Client: A lysine on one helix stands out at this site on the target, an HMA domain-containing protein from the Microgenomates group.

The target sequence is: MTTIIKLSNLTCPACQKVTQNRIGKISGVTEVKVDLVSGKAEINAGRVINNEEVTAALQGTPYQIV

The starting antibody Fv, numbered sequentially along each chain, is: VH: QVQLQESGPGLVEPSGTLSLTCAVSGGSINSDYWWTWVRQTPGTGLEWIGEIDVNGTTDYNPSLKSRVTISVDKSKNQFSLKLSSVIAADTAAYYCARQVGDTLPLDYWGQGTLVTVSS VL: DIQMTQSPSSLSASVGDRVSITCRASQNIYNLLNWYQQKPGKAPKLLINAASTLQSGVPSRVSGSGSGTDFTLTISSLQSEDFATYYCQQYYSDPFTFGQGTKVEIK

A model of the two together, with the target as the first chain:
Amino acid sequence: MTTIIKLSNLTCPACQKVTQNRIGKISGVTEVKVDLVSGKAEINAGRVINNEEVTAALQGTPYQIV
Amino acid sequence: QVQLQESGPGLVEPSGTLSLTCAVSGGSINSDYWWTWVRQTPGTGLEWIGEIDVNGTTDYNPSLKSRVTISVDKSKNQFSLKLSSVIAADTAAYYCARQVGDTLPLDYWGQGTLVTVSS
Amino acid sequence: DIQMTQSPSSLSASVGDRVSITCRASQNIYNLLNWYQQKPGKAPKLLINAASTLQSGVPSRVSGSGSGTDFTLTISSLQSEDFATYYCQQYYSDPFTFGQGTKVEIK
């Protein structure tokens, strides 16, 4: 299953590393690809990953679903 | 308690290659962390050299990128730094450190090792 | 590269003093700033992540504030173990640059 979302404030490679690592810790996620140019996050998992789970994983960062 | 320890030659000839290894104990090299090299010269402060994740993905300081290689060996629980074509300005204390992958601070550091580029 | 400029470069203070160290980023870094303490002959020690979040084991007299470009590390009542050099580091964009350091010396 692939979930595609768009994230704000992805201005740097550090943003990419943080968002990939945090989203990657969501239960069932197998791979996360974040593209700095488009702001898209491709989330591969054994299930659909909902926006609420992603928002919780990114709590305390400037990166938000748009 | 995680501990990091640098090792390698303390003296390198000009144009040679600086080669250091960081041994990690009390924890493992895994996907929760990035593994970082930082150097400090007397009077110039701290400079981030680069880092590597458990899968071998690297990120290097652009000012050093043409001369830097960072590698990881999961089976030995170690990561390494090579800096080629060294000059006097590369004389520094070299630290390895652990970066927390979701918040990005350097939470554990090695003791540091002085590397001198001889003339 | 994002330049991090600390002020002052050094200060002299007595036990019990309130001291503040500033760090200015050359562009907006949001709250993506760490503070480290380094004593002579030792590696840096992480004090603060994300401008204001104290690391475990850091005494409550140490605090961080600021966002955007201007950040402050404050020690509300200086103790003998606080005499050290302090560095800020941005982690908004690689290379993750450090300030030049602020040396806090005993008066």

Consultant: That is target Lys17, which meets VH Trp34 and Glu51. All structures and binding outcomes here are computed predictions, not measurements. Residues labelled VH or VL are the antibody's, and the rest are the target's. Each mutant is compared with the incumbent, the best design so far.

Client: VH Thr103 grazes Arg22, VL Tyr92 rests on Thr11, and VL Ser93 brushes Cys12. What's the effect of VH Thr103→Gly/VL Tyr92→His/VL Ser93→Val?

Consultant: Negative, by prediction. No reliable pose emerges, and the three substitutions cannot be judged separately.

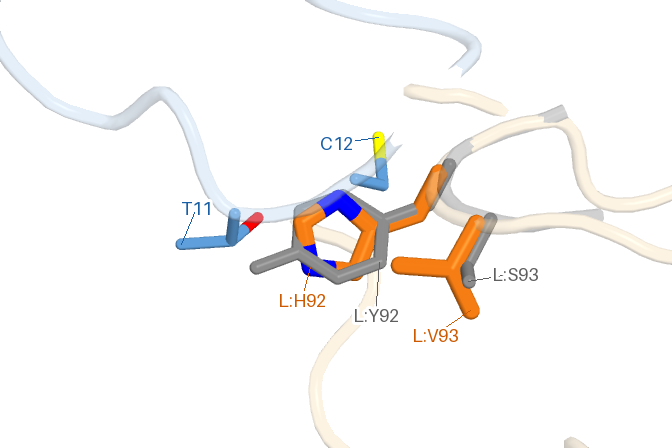
VL Tyr92→His/Ser93→Val overlaid on the earlier pose near Thr11 and Cys12, with old side chains gray, new ones orange and target residues blue. Each close-up shows one of several predicted models, with close polar atoms joined by dashes; the description keeps to bonds found in a majority of the models.

Client: VL Asp94, in CDR-L3, lies against Pro13. How does VL Asp94→Asn affect recognition?

Consultant: Predicted recognition suffers. The placement becomes uncertain, and the contacts don't explain why.

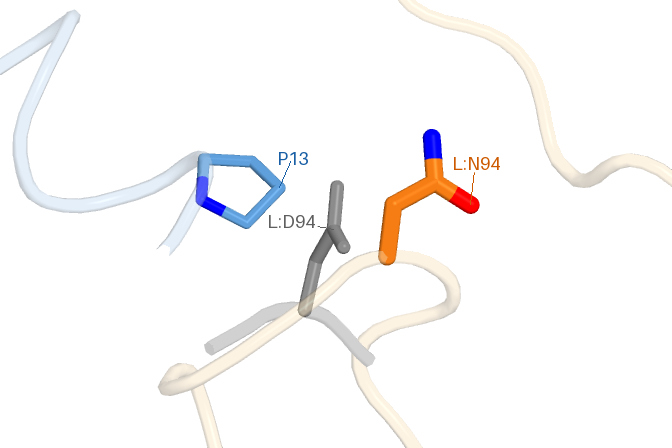
VL Asp94→Asn beside Pro13.

Client: VH Ser31, in CDR-H1, just reaches Asn21. Describe the consequence of VH Ser31→Asp.

Consultant: A predicted improvement, making this the incumbent. The new aspartate has no steady contact, but neighbouring VH Asp32 gains a salt bridge to Lys17 and a hydrogen bond to Asn21, while VH Asp102 loses its backbone hydrogen bond to Arg22. Extra negative charge may suit this basic helix.

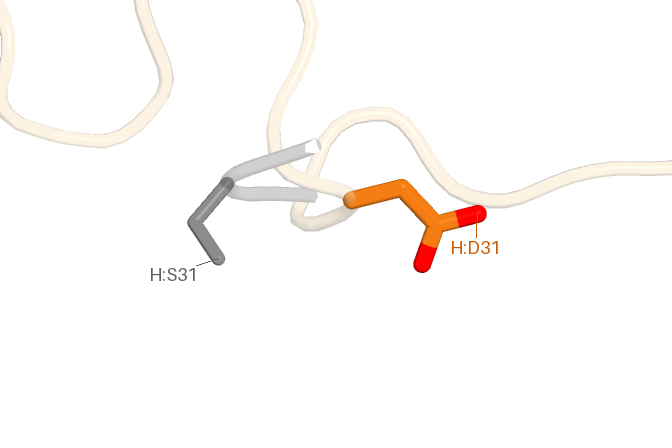
VH Ser31→Asp, with the old binder overlaid on the new pose and no target residue close enough to draw.

Client: VH Thr57, in CDR-H2, skims Pro13. Characterise the outcome of VH Thr57→Ile.

Consultant: Essentially unchanged binding is predicted, so the incumbent stays. Isoleucine also only skims Pro13, apparently adding little useful packing.

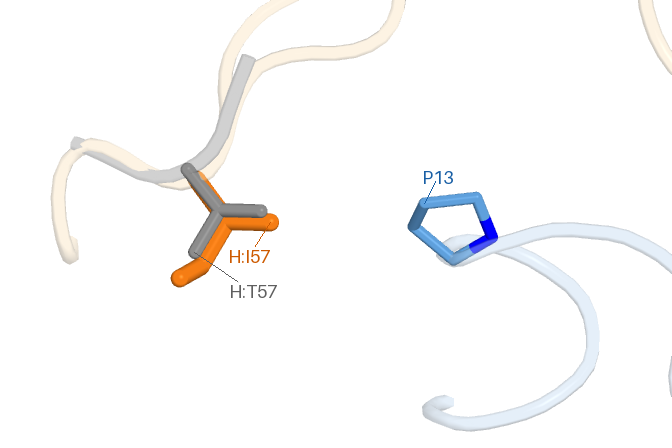
VH Thr57→Ile beside Pro13.

Client: VH Asp59, in the same loop, presses on Pro13. Explain how VH Asp59→Arg changes binding.

Consultant: It sharply erodes predicted binding, leaving no dependable pose. A longer, positive side chain may fit poorly against the proline.

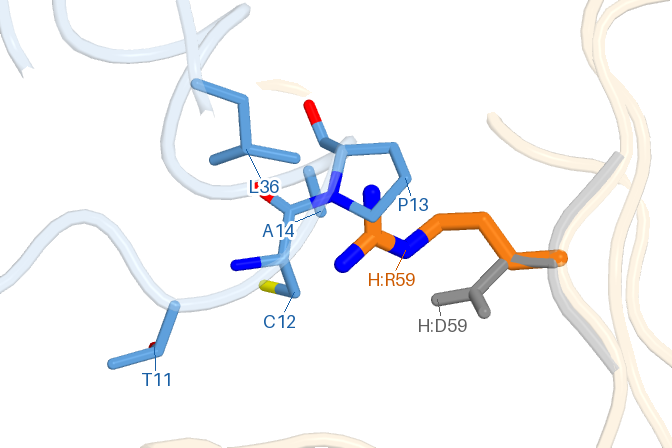
VH Asp59→Arg overlaid on the earlier pose near Cys12, Pro13 and Ala14.

Client: VL Leu32 contacts Pro62, while VL Asp94 and Phe96 now lie against Cys12. What's the effect of VL Leu32→Ile/Asp94→Ser/Phe96→Ile?

Consultant: Strongly negative in the prediction, with no settled pose. Reshaping two hydrophobic contacts may spoil the fit, but no substitution is isolated.

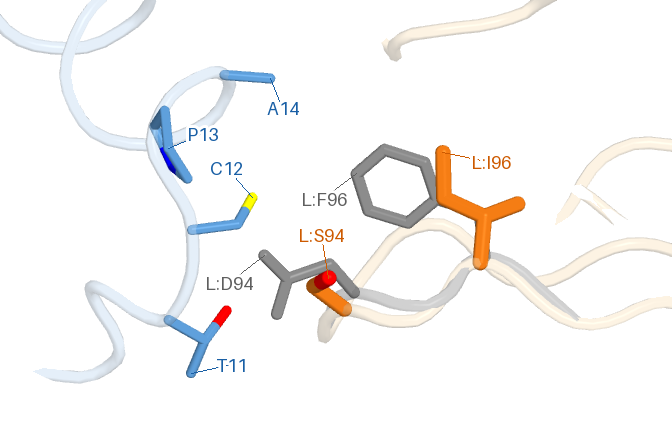
VL Asp94→Ser/Phe96→Ile overlaid on the earlier pose near Cys12 and Pro13.

Client: With VH Asp59 on Pro13 and VL Phe96 on Cys12, how does VH Asp59→Leu/VL Phe96→Leu affect recognition?

Consultant: Predicted recognition suffers badly, and the pose is unresolved. Leucine supplies neither the acid's charge nor the ring's flat face, and either loss could matter.

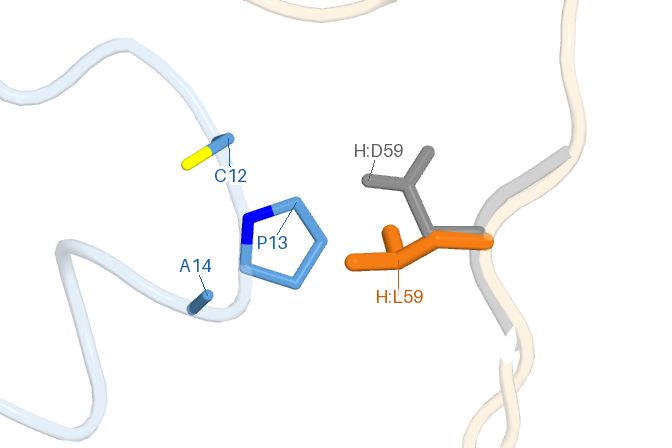
VH Asp59→Leu overlaid on the earlier pose near Cys12, Pro13 and Ala14.

Client: In CDR-L1, VL Tyr30 hydrogen-bonds to Asn9 and lies against it and Pro62, which VL Leu32 also touches. Describe the consequence of VL Tyr30→Lys/Leu32→Gln.

Consultant: A steep predicted decline, without a credible pose. Flexible polar side chains probably cover the nonpolar proline poorly.

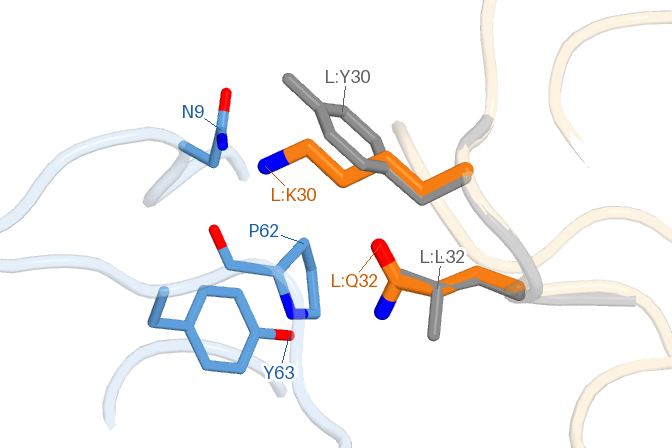
VL Tyr30→Lys/Leu32→Gln overlaid on the earlier pose near Asn9, Pro62 and Tyr63.

Client: VH Val54 grazes Lys17, and VL Ser93 brushes Thr11. Characterise the outcome of VH Val54→Pro/VL Ser93→Asn.

Consultant: Severely impaired binding is predicted, with no firm placement. Such light contacts don't explain it, though proline might distort CDR-H2.

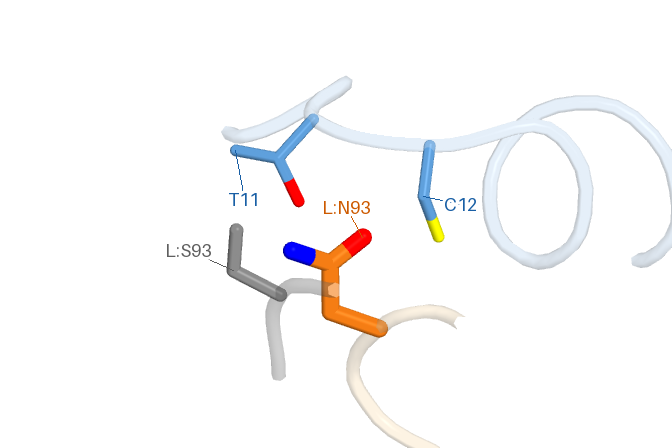
VL Ser93→Asn beside Thr11 and Cys12.

Client: VL Tyr30 and Tyr92 both hydrogen-bond to Asn9 and lean on it. The first also covers Pro62, and the second Thr11, with a backbone hydrogen bond there. VL Tyr91 has no steady contact. Explain how VL Tyr30→Phe/Tyr91→Gly/Tyr92→Phe changes binding.

Consultant: It leaves predicted binding about as is, and the incumbent holds. Both hydrogen bonds to Asn9 go, but the rings keep their other contacts, and VL Phe92 reaches Pro62. The glycine makes no steady contact. VH Asp32 now packs against Lys17, and VH Asp102 replaces VH Leu104 against Val18. The two hydroxyls seem dispensable.

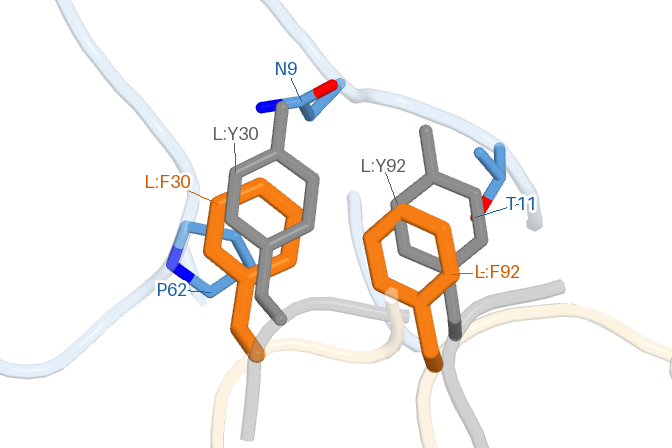
VL Tyr30→Phe/Tyr92→Phe beside Asn9, Thr11 and Pro62.

Client: VH Asn55 lightly touches Lys17, and those tyrosines still engage Asn9, Thr11 and Pro62. What's the effect of VH Asn55→Asp/VL Tyr30→Phe/VL Tyr92→Phe?

Consultant: Positive, by prediction, and all three enter the incumbent. The rings retain their packing and the backbone hydrogen bond to Thr11. The aspartate only grazes Lys17. Charge attraction may help, but the previous mutant also differs at VL position 91, so credit is uncertain.

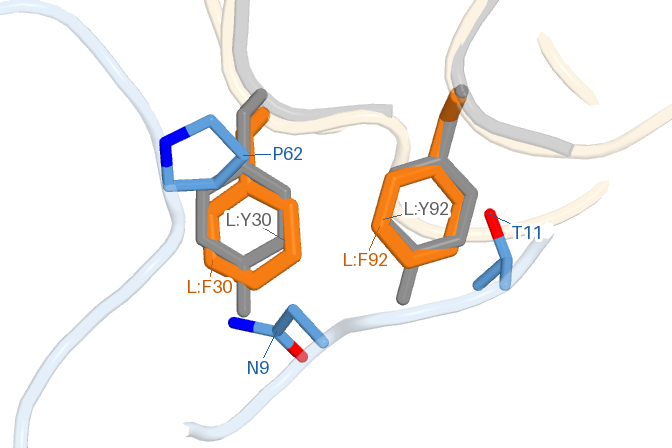
VL Tyr30→Phe/Tyr92→Phe next to Asn9, Thr11 and Pro62.

Client: VH Leu104, in CDR-H3, sits on Ala14 and Val18, and VL Phe96 on Cys12. How does VH Leu104→Arg/VL Phe96→Trp affect recognition?

Consultant: Predicted recognition falls steeply, with no trustworthy pose. Charge on a nonpolar patch, a bulkier ring, or both could be responsible.

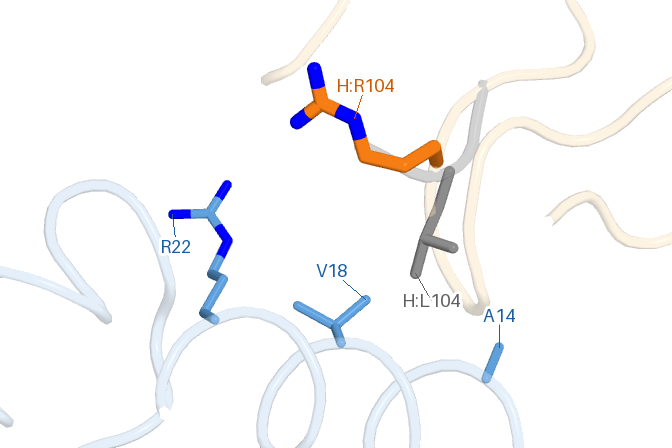
VH Leu104→Arg overlaid on the earlier pose near Ala14, Val18 and Arg22.

Client: VH Gly101 just reaches Val18, and VL Asp94 rests on Cys12. Describe the consequence of VH Gly101→Ala/VL Asp94→Ser.

Consultant: A predicted improvement, giving a new incumbent. The alanine brushes Lys17 and Val18, while the serine only grazes Cys12. Alanine may steady CDR-H3, though either substitution could supply the gain. Evidently VL position 94 can do without an acid.

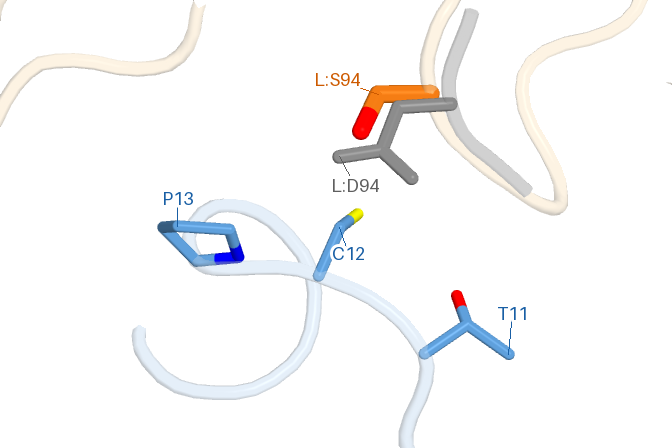
VL Asp94→Ser beside Thr11, Cys12 and Pro13.

Client: VL Phe92 covers Asn9 and Thr11, with a backbone hydrogen bond to the latter. VL Ser94 grazes Cys12, and VL Phe96 presses on it. Characterise the outcome of VL Phe92→Gly/Ser94→Gly/Phe96→Leu.

Consultant: Greatly impaired binding is predicted, and the pose is unreliable. Losing two rings and adding two glycines plausibly strips packing and loosens CDR-L3.

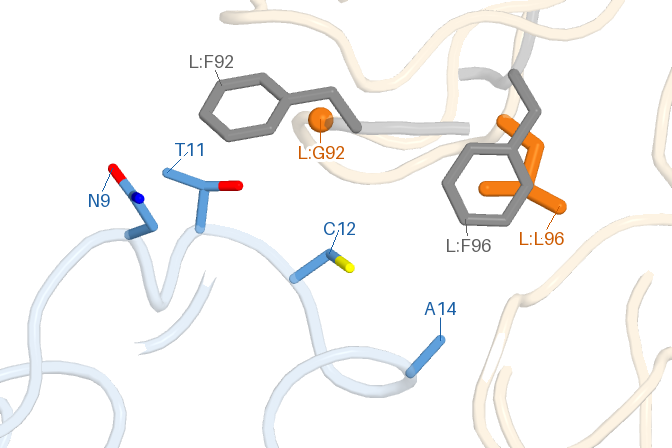
VL Phe92→Gly/Phe96→Leu beside Asn9, Thr11 and Cys12.

Client: VH Trp34 spans Pro13, Ala14 and Lys17, VH Asp102 forms a salt bridge with Arg22, and VL Leu32 meets Pro62. Explain how VH Trp34→Ser/VH Asp102→Leu/VL Leu32→Ile changes binding.

Consultant: It heavily erodes predicted binding, and no convincing pose remains. A broad ring and a charge pair vanish together, so their shares are unclear.

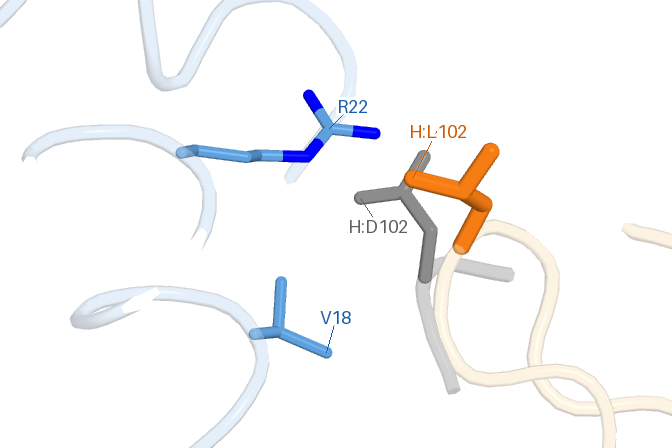
VH Asp102→Leu overlaid on the earlier pose near Val18 and Arg22.

Client: With that tryptophan still over Pro13, Ala14 and Lys17, what's the effect of VH Trp34→Asn alone?

Consultant: Strongly negative, as modelled. Asparagine hydrogen-bonds to Lys17 but loses the packing. A polar contact apparently cannot replace the ring's broad surface.

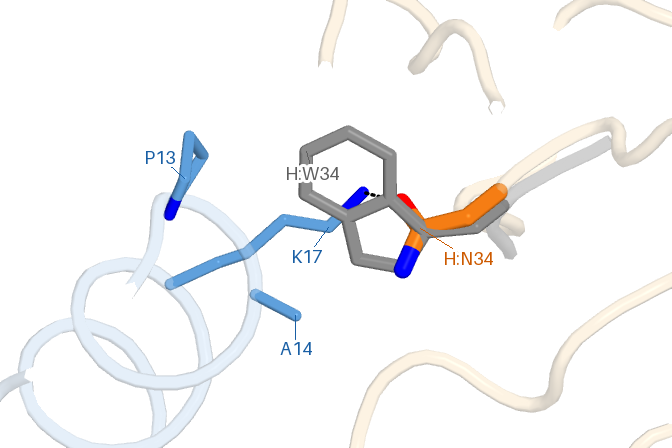
VH Trp34→Asn beside Pro13, Ala14 and Lys17.

Client: VH Leu104 still lies on Ala14 and Val18. How does VH Leu104→Tyr affect recognition?

Consultant: Predicted recognition suffers greatly. Tyrosine keeps both contacts and adds hydrogen bonds to Tyr63 and the backbone of Ala14 and Cys15. The contacts alone don't explain the loss, though burying a larger, more polar side chain may cost more than those bonds return.

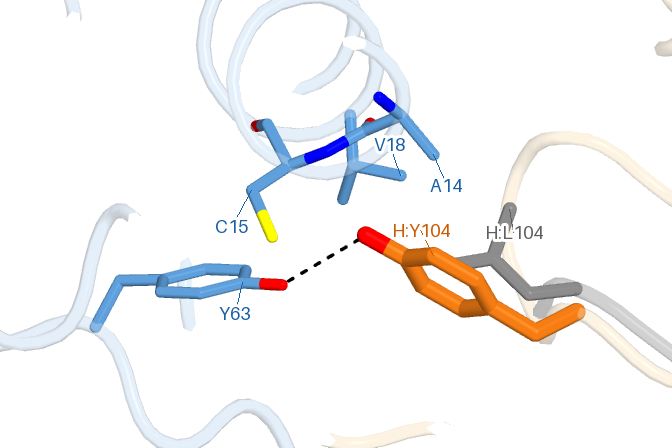
VH Leu104→Tyr among Ala14, Cys15, Val18 and Tyr63.

Client: Which design is best overall?

Consultant: The one carrying VH Ser31→Asp/Asn55→Asp/Gly101→Ala and VL Tyr30→Phe/Tyr92→Phe/Asp94→Ser. Its predicted binding is far better than the starting design's, with moderate confidence in the interface.

Its sequence is: VH: QVQLQESGPGLVEPSGTLSLTCAVSGGSINDDYWWTWVRQTPGTGLEWIGEIDVDGTTDYNPSLKSRVTISVDKSKNQFSLKLSSVIAADTAAYYCARQVADTLPLDYWGQGTLVTVSS VL: DIQMTQSPSSLSASVGDRVSITCRASQNIFNLLNWYQQKPGKAPKLLINAASTLQSGVPSRVSGSGSGTDFTLTISSLQSEDFATYYCQQYFSSPFTFGQGTKVEIK

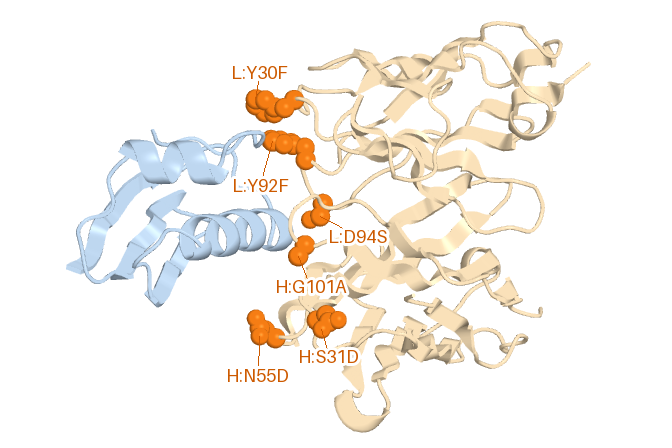
The final complex, with target pale blue, binder pale orange and side chains differing from the start as orange spheres.

Client: What does this target want from a binder?

Consultant: The predictions favor acids facing its basic helix: VH Asp32 and Asp53 pair with Lys17, and VH Asp102 with Arg22. Alongside them, they favor a broad ring at VH Trp34 over Pro13, Ala14 and Lys17, and a compact hydrophobe at VH Leu104 on Ala14 and Val18. VH Asp59 is best kept against Pro13.

On the target's loops, they favor nonpolar cover: VL Phe30 and Leu32 on Pro62, VL Phe92 on Asn9 and Thr11, and VL Phe96 on Cys12, although those positions are only ever changed in combination. They argue against arginine at VH position 59, tyrosine at VH position 104, and trading close packing for a hydrogen bond.